Engineer: The binder covers a mostly strand-built surface of a DUF2283 domain-containing protein from Pseudomonadota, where acidic side chains surround a small hydrophobic patch.

The target sequence is: MLYDPSTDSLYVTLGNGRVHDTVFDDERDLAIEIDANGKVLGYDLQHASRHPDVIAEAMILLQGR

The starting nanobody is: QLQLVESGGGLVQPGGSLRLSCEASGFTFSSYNNGWYRQAPGKQRELVAYIFRSGGTYYADSVKGRFTISRDNAKNTVYLQMNSLRPEDTAIYYCAKKLSSSDGSISFYWGKGTPVTVSS

In silico complex, binder last:
């Protein structure tokens, strides 16, 4: 996990690979990075302090890797 | 009736700057999520920058630190400030609005595009 306090942004690495596409979850301020096969590579969360549910989800995903 | 019109493209030398604009016409588009995408000949369309309704931003790694997305809701316009342009930034740049359905499927409403050429 990499948190930037100047922007209140959180990046979570969930897999290795080259980002092919990005899916946006507009209600949760979340960008989901995926590779060419649809494998989730990372979460890029804006306004992270406002979204404890996304942070909890990301932690569960890290545990299940 | 809803239209997205891109402008501001052109020919620029490496290291130069351009400011792209995307204006909604025929309908007010304030506070919506918006993105800039680009497509070079023979390549797939790729995300460049995205702005959330909340004001948060996301950038592709290839443009971080050089491009800035912003929005002026009073003018129904989204901007892309492109600095330190490189030949690999050459593409047609498209403004898009993301459309989501209740089943989680995603589609985009696209503008016609504005060409950007970075060449000496």
């Amino acid at each position: 996990m990499l948190y930037d306090p100047s922007t209140d942004s959180l990046y979570v690495t969930l897999g290795n690979g080259r980002v092919h596409d990005t899916v946006f979850d507009d209600e949760r301020d979340l960008a989901i990075e995926i590779d060419a096969n649809g494998k989730v590579l990372g979460y890029d969360l804006q306004h992270a302090s406002r979204h404890p549910d996304v942070i909890a989800e990301a932690m569960i995903l890290l545990q299940g890797r | 009736q809803l239209q997205l019109v891109e402008s501001g493209g052109g020919l620029v030398q490496p290291g130069g700057s351009l400011r792209l604009s995307c204006e909604a016409s025929g309908f007010t588009f304030s506070s919506y999520n918006n993105g800039w995408y680009r497509q070079a000949p023979g390549k797939q369309r790729e995300l460049v920058a995205y702005i959330f309704r909340s004001g948060g931003t996301y950038y592709a790694d290839s443009v971080k630190g050089r491009f800035t997305i912003s929005r002026d809701n009073a003018k129904n316009t989204v901007y892309l400030q492109m600095n330190s342009l490189r030949p690999e930034d050459t593409a047609i740049y498209y403004c898009a609005k993301k459309l989501s359905s209740s089943d989680g499927s995603i589609s985009f409403y696209w503008g016609k595009g504005t060409p950007v050429t970075v060449s000496s």

Analyst: Every complex here is a computed model, and every binding outcome is a prediction rather than a measurement. Numbering runs sequentially along each chain, with no antibody scheme.

Engineer: Does Y58->F, in the binder's CDR2, strengthen its hold on the target?

Analyst: No, predicted binding gets weaker than at the start. Y58 lies against target T22, F24, A31, E33 and D44, and hydrogen-bonds to T22 and E33. Phenylalanine keeps the ring but lacks the hydroxyl, so those bonds probably matter, though the mutant's placement is uncertain.

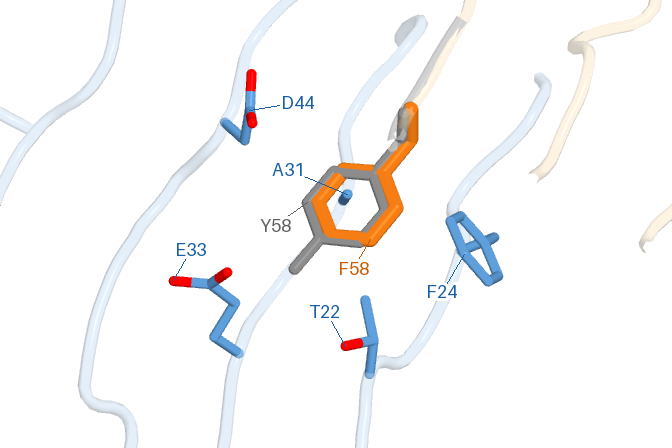
Y58->F, with the old side chain gray, the new one orange, and target T22, F24, A31, E33 and D44 blue. These views use one predicted model apiece and draw its polar contacts as dashes; the text counts only contacts that most of the models share.

Engineer: Would Y58->G make the binder better?

Analyst: Probably not; it looks far worse, and no reliable bound arrangement emerges. Glycine gives up the ring as well as the hydroxyl. The larger penalty suggests that covering this patch has value beyond the hydrogen bonds.

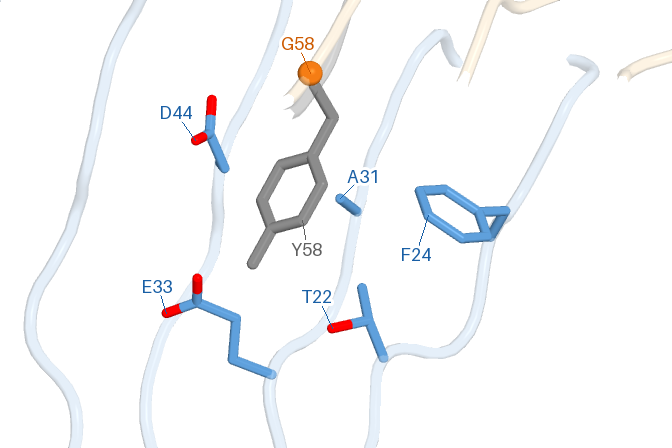
Y58->G laid onto the earlier pose, beside target T22, F24, A31, E33 and D44.

Engineer: Is the CDR2 mutant Y50->I predicted to bind more strongly?

Analyst: No, it appears to bind far more weakly. Y50 rests on target F24 and hydrogen-bonds to target D26. The mutant cannot be placed with confidence, but shorter, branched isoleucine offers neither an aromatic face nor a side-chain donor.

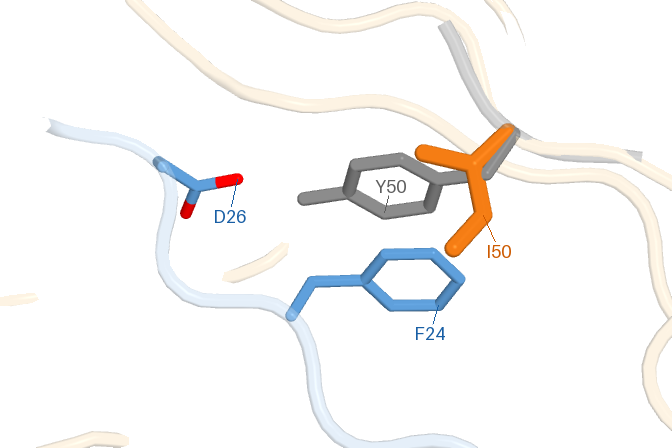
Y50->I laid onto the earlier pose, beside target F24 and D26.

Engineer: Can you check whether F52->N, also in CDR2, gives the target a stronger partner?

Analyst: The prediction is a much weaker one. F52 nestles among target F24, D26, D29, L30 and Q46. Small, polar asparagine probably cannot replace that broad nonpolar surface, although its own contacts are unresolved.

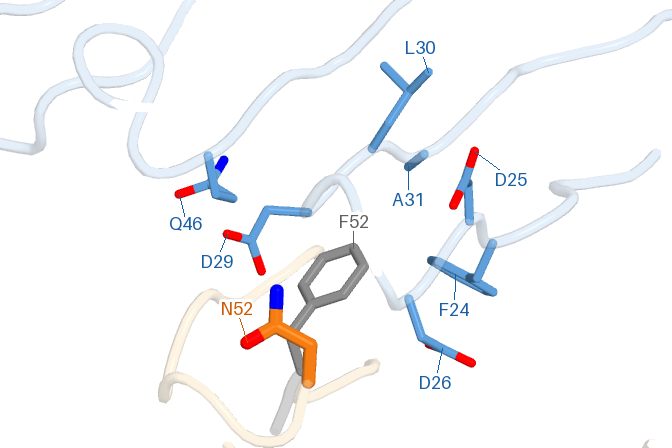
F52->N overlaid on the earlier pose, with target residues including F24, D26, L30 and Q46.

Engineer: Should F52->H bind worse than the best design so far?

Analyst: Yes, it is predicted to be far worse, with no dependable fit. Histidine restores a ring, but a smaller, more polar one. The site by target F24 and L30 seems to need hydrophobicity more than a ring alone.

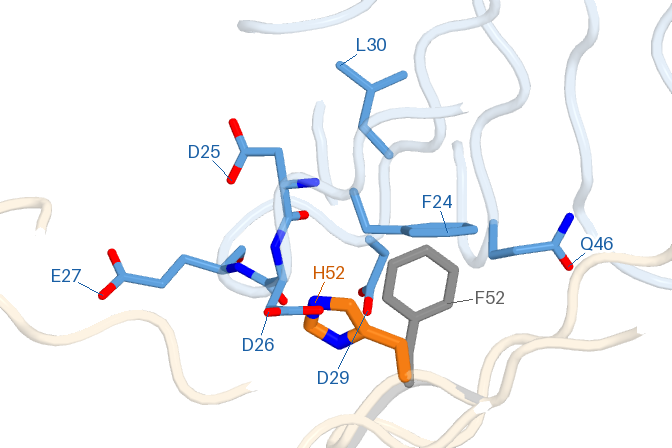
F52->H overlaid on the earlier pose, with target residues including F24, D29 and L30.

Engineer: Is F52->P an improvement?

Analyst: No, it is a large predicted step backward, and the model settles on no clear complex. Proline lacks phenylalanine's reach toward target F24 and L30, and its constrained backbone may also distort CDR2.

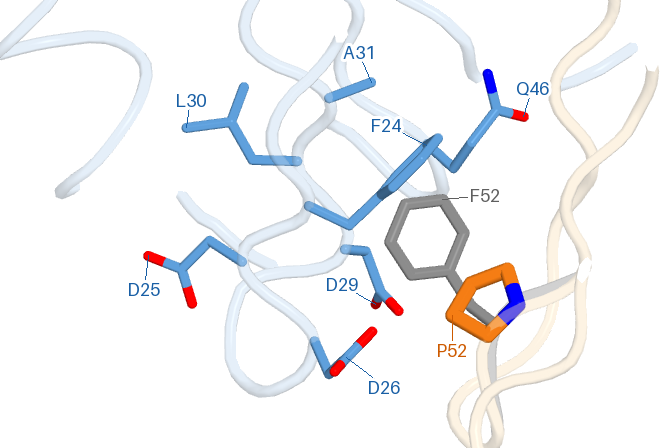
F52->P superimposed on the earlier pose, near target F24, D26, L30 and Q46.

Engineer: Does S54->Y, further along CDR2, strengthen the binder's hold?

Analyst: No, computed binding gets much weaker. S54 hydrogen-bonds to target D29 and H47. Tyrosine carries its hydroxyl much farther from the backbone, so it plausibly overshoots those partners and crowds them, though there is no trustworthy structure to confirm it.

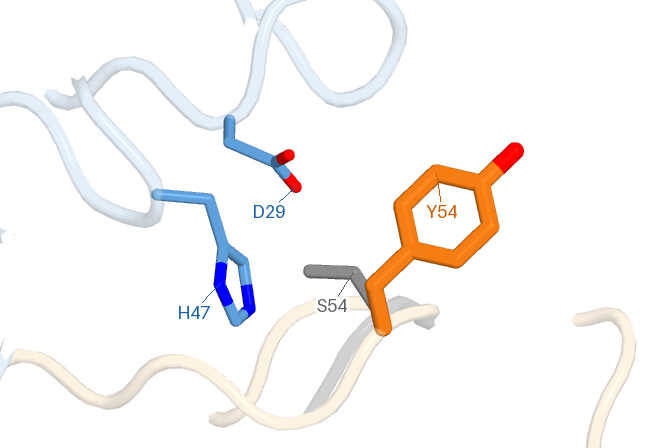
S54->Y with target D29 and H47.

Engineer: Would N33->H, in CDR1, make the binder better?

Analyst: Probably not; it looks far worse in the prediction. N33 touches target D26 and hydrogen-bonds to it. Histidine can also donate a bond, so its bulk is the likelier problem. How this mutant would sit is unclear.

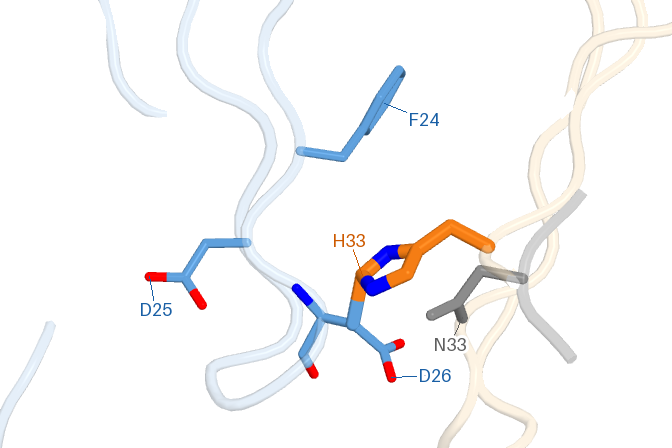
N33->H with target F24, D25 and D26.

Engineer: Is the Y50->F mutant predicted to bind more strongly?

Analyst: No, it appears to bind more weakly. The ring still meets target F24, but the hydrogen bond to target D26 disappears, as does the salt bridge from binder K98 in CDR3 to D26. Binder R53 gains a backbone hydrogen bond to D26, apparently too little compensation. The hydroxyl may help organize the contacts around that acid.

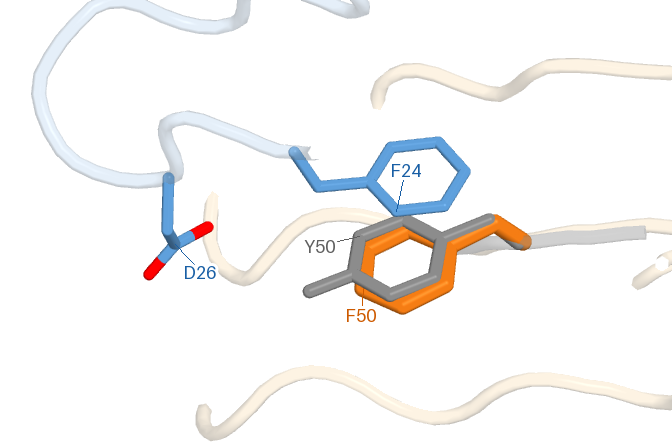
Y50->F with target F24 and D26.

Engineer: Can you check whether Y58->H gives the target a stronger partner?

Analyst: It does, a much stronger one by prediction, and it becomes the best design so far. H58 stays against target F24, A31, E33 and D44, trading the hydrogen bonds to T22 and E33 for one to D44. Binder S54 adds a backbone hydrogen bond to target H47, while binder D61 comes near the like-charged target E33. A compact ring that bonds to D44 seems to outweigh any repulsion, and neither phenylalanine nor glycine combines packing with a polar group.

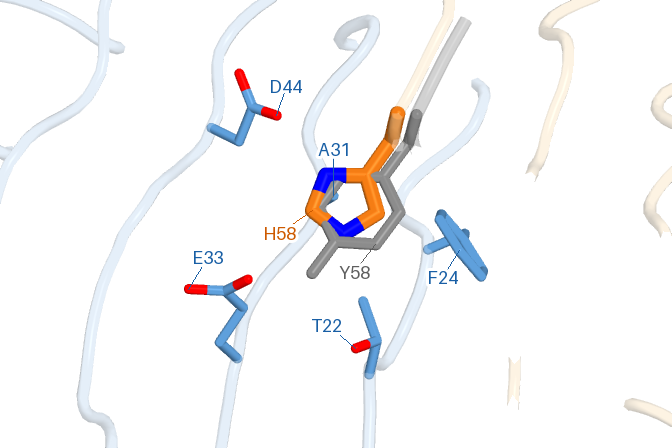
Y58->H with target T22, F24, A31, E33 and D44.

Engineer: With H58 carried forward, should F52->P bind worse than the best design so far?

Analyst: Yes, it is expected to be far worse, again without a credible docking. H58 apparently cannot make up for removing the phenylalanine from target F24, L30 and their neighbors.

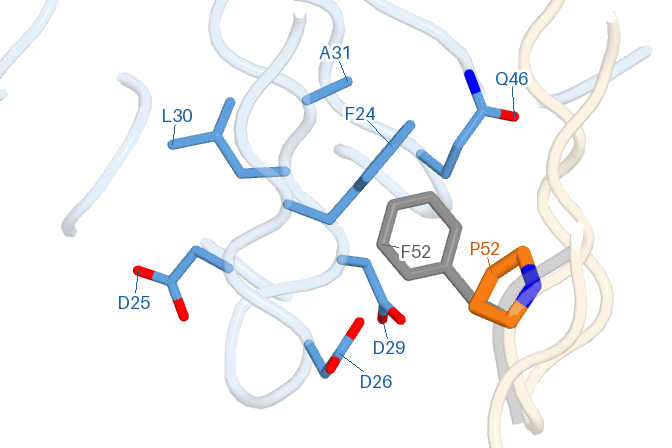
F52->P in the H58 design, laid onto the earlier pose near target F24, D29, L30 and Q46.

Engineer: Is N33->G an improvement over the best design so far?

Analyst: Yes, a predicted improvement, so G33 is kept alongside H58. The asparagine's contacts with target D26 give way to a backbone hydrogen bond. Binder Y50 now also presses against D26, and framework Q44 hydrogen-bonds to target H20, as in the starting model. Removing the side chain may let D26 settle closer to the binder.

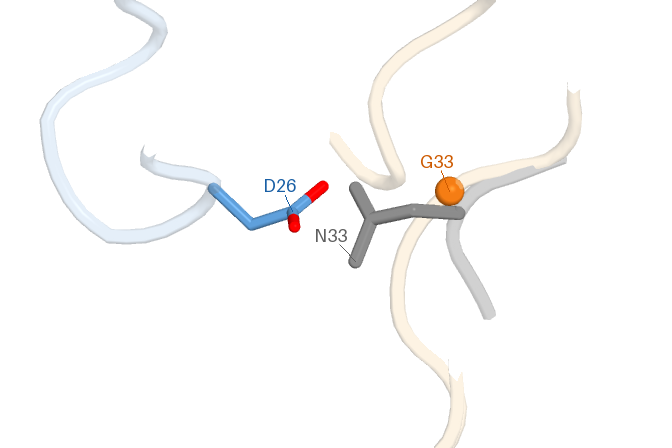
N33->G with target D26.

Engineer: Does G33->S strengthen that design's hold?

Analyst: No, modeled binding gets weaker, so glycine stays. Serine hydrogen-bonds to target D26 in place of glycine's backbone bond, and binder Q44 loses its bond to target H20. Even a small side chain may hinder the close approach.

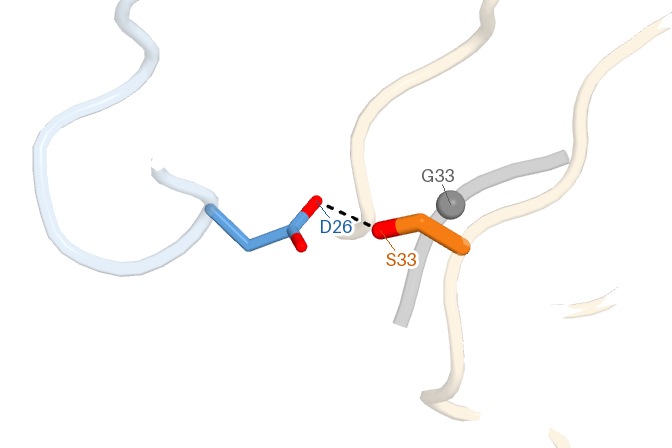
G33->S with target D26.

Engineer: Would R53->N, in CDR2, make the binder better?

Analyst: Probably not; predicted binding looks about unchanged, and R53 stays. Arginine forms a salt bridge with target E27, whereas asparagine finds no lasting partner. Binder Q44 also loses its bond to target H20, and binder F52 its contact with target A31. The contacts don't explain why these losses cost so little.

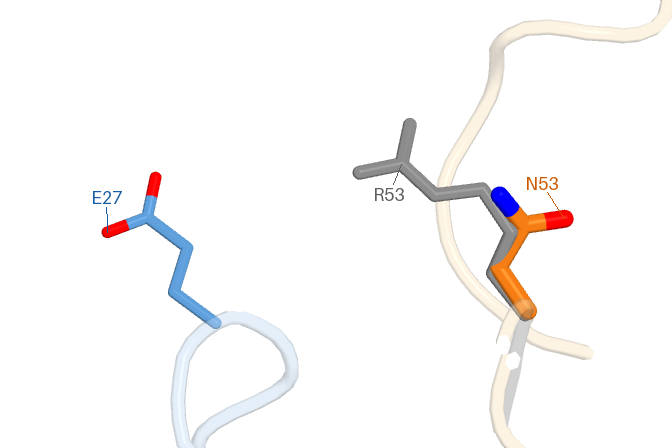
R53->N with target E27.

Engineer: Is the F52->M mutant predicted to bind more strongly?

Analyst: No, it appears to bind more weakly. Methionine keeps contact with target D29, L30, A31 and Q46 but loses F24 and D26. The penalty is milder than for asparagine, histidine or proline, suggesting that a long hydrophobic chain does part of the phenyl ring's job.

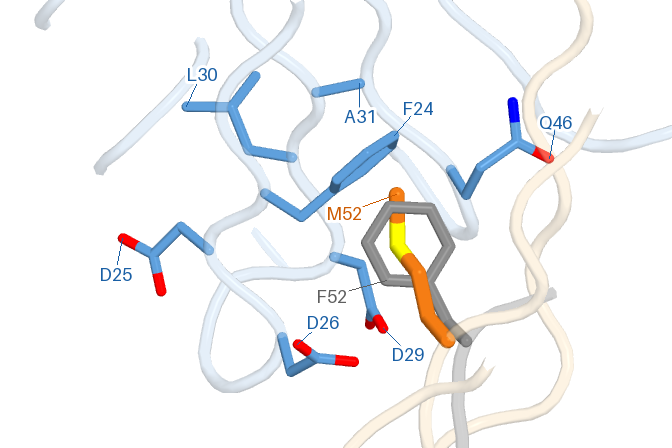
F52->M with target residues including F24, D26, D29, L30, A31 and Q46.

Engineer: Can you check whether G33->Y gives the target a stronger partner?

Analyst: It is predicted to give a far weaker one, with no convincing bound position. Tyrosine puts a large ring where glycine makes its backbone bond to target D26. As with histidine, lack of room is the likely cause.

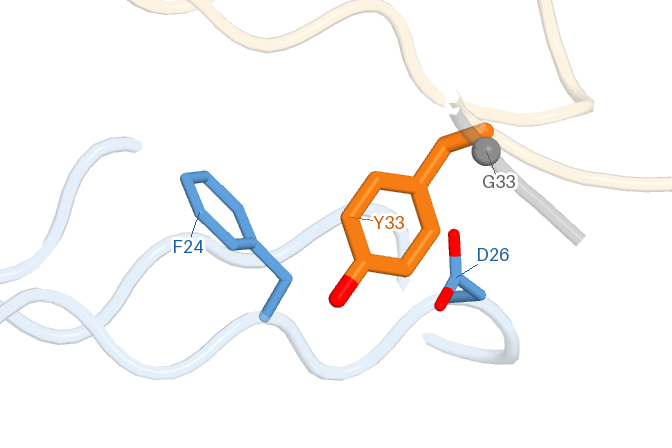
G33->Y superimposed on the earlier pose, beside target F24 and D26.

Engineer: Which design ranks highest overall?

Analyst: The one carrying Y58->H and N33->G. It is predicted to bind far better than the start, and its interface is modeled with confidence.

Its sequence is: QLQLVESGGGLVQPGGSLRLSCEASGFTFSSYGNGWYRQAPGKQRELVAYIFRSGGTHYADSVKGRFTISRDNAKNTVYLQMNSLRPEDTAIYYCAKKLSSSDGSISFYWGKGTPVTVSS

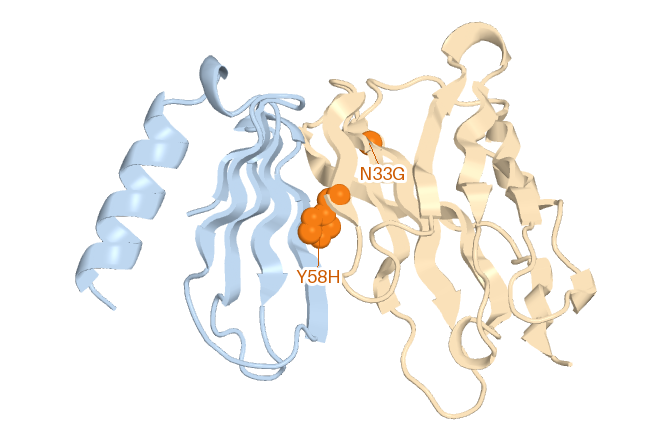
The whole final complex, target pale blue and binder pale orange, with the changes at binder positions 33 and 58 as orange spheres.

Engineer: What does this target want from a binder?

Analyst: The predictions favor CDR2 rings gathered around target F24, each with its own chemistry: hydrophobic F52 reaching target L30, Y50 offering a hydroxyl to target D26, and H58 bonding to target D44. They favor small residues alongside, with glycine at binder 33 next to target D26 and serine at binder 54 next to target D29 and H47. Binder K98 pairs with target D26, and framework L47 covers target T22 and F24, though no edit tests either. The salt bridge from binder R53 appears dispensable.

The predictions argue against bulk at binder 33 or 54, polar residues or proline at 52, and stripping either the ring or the hydrogen-bonding group from 50 or 58.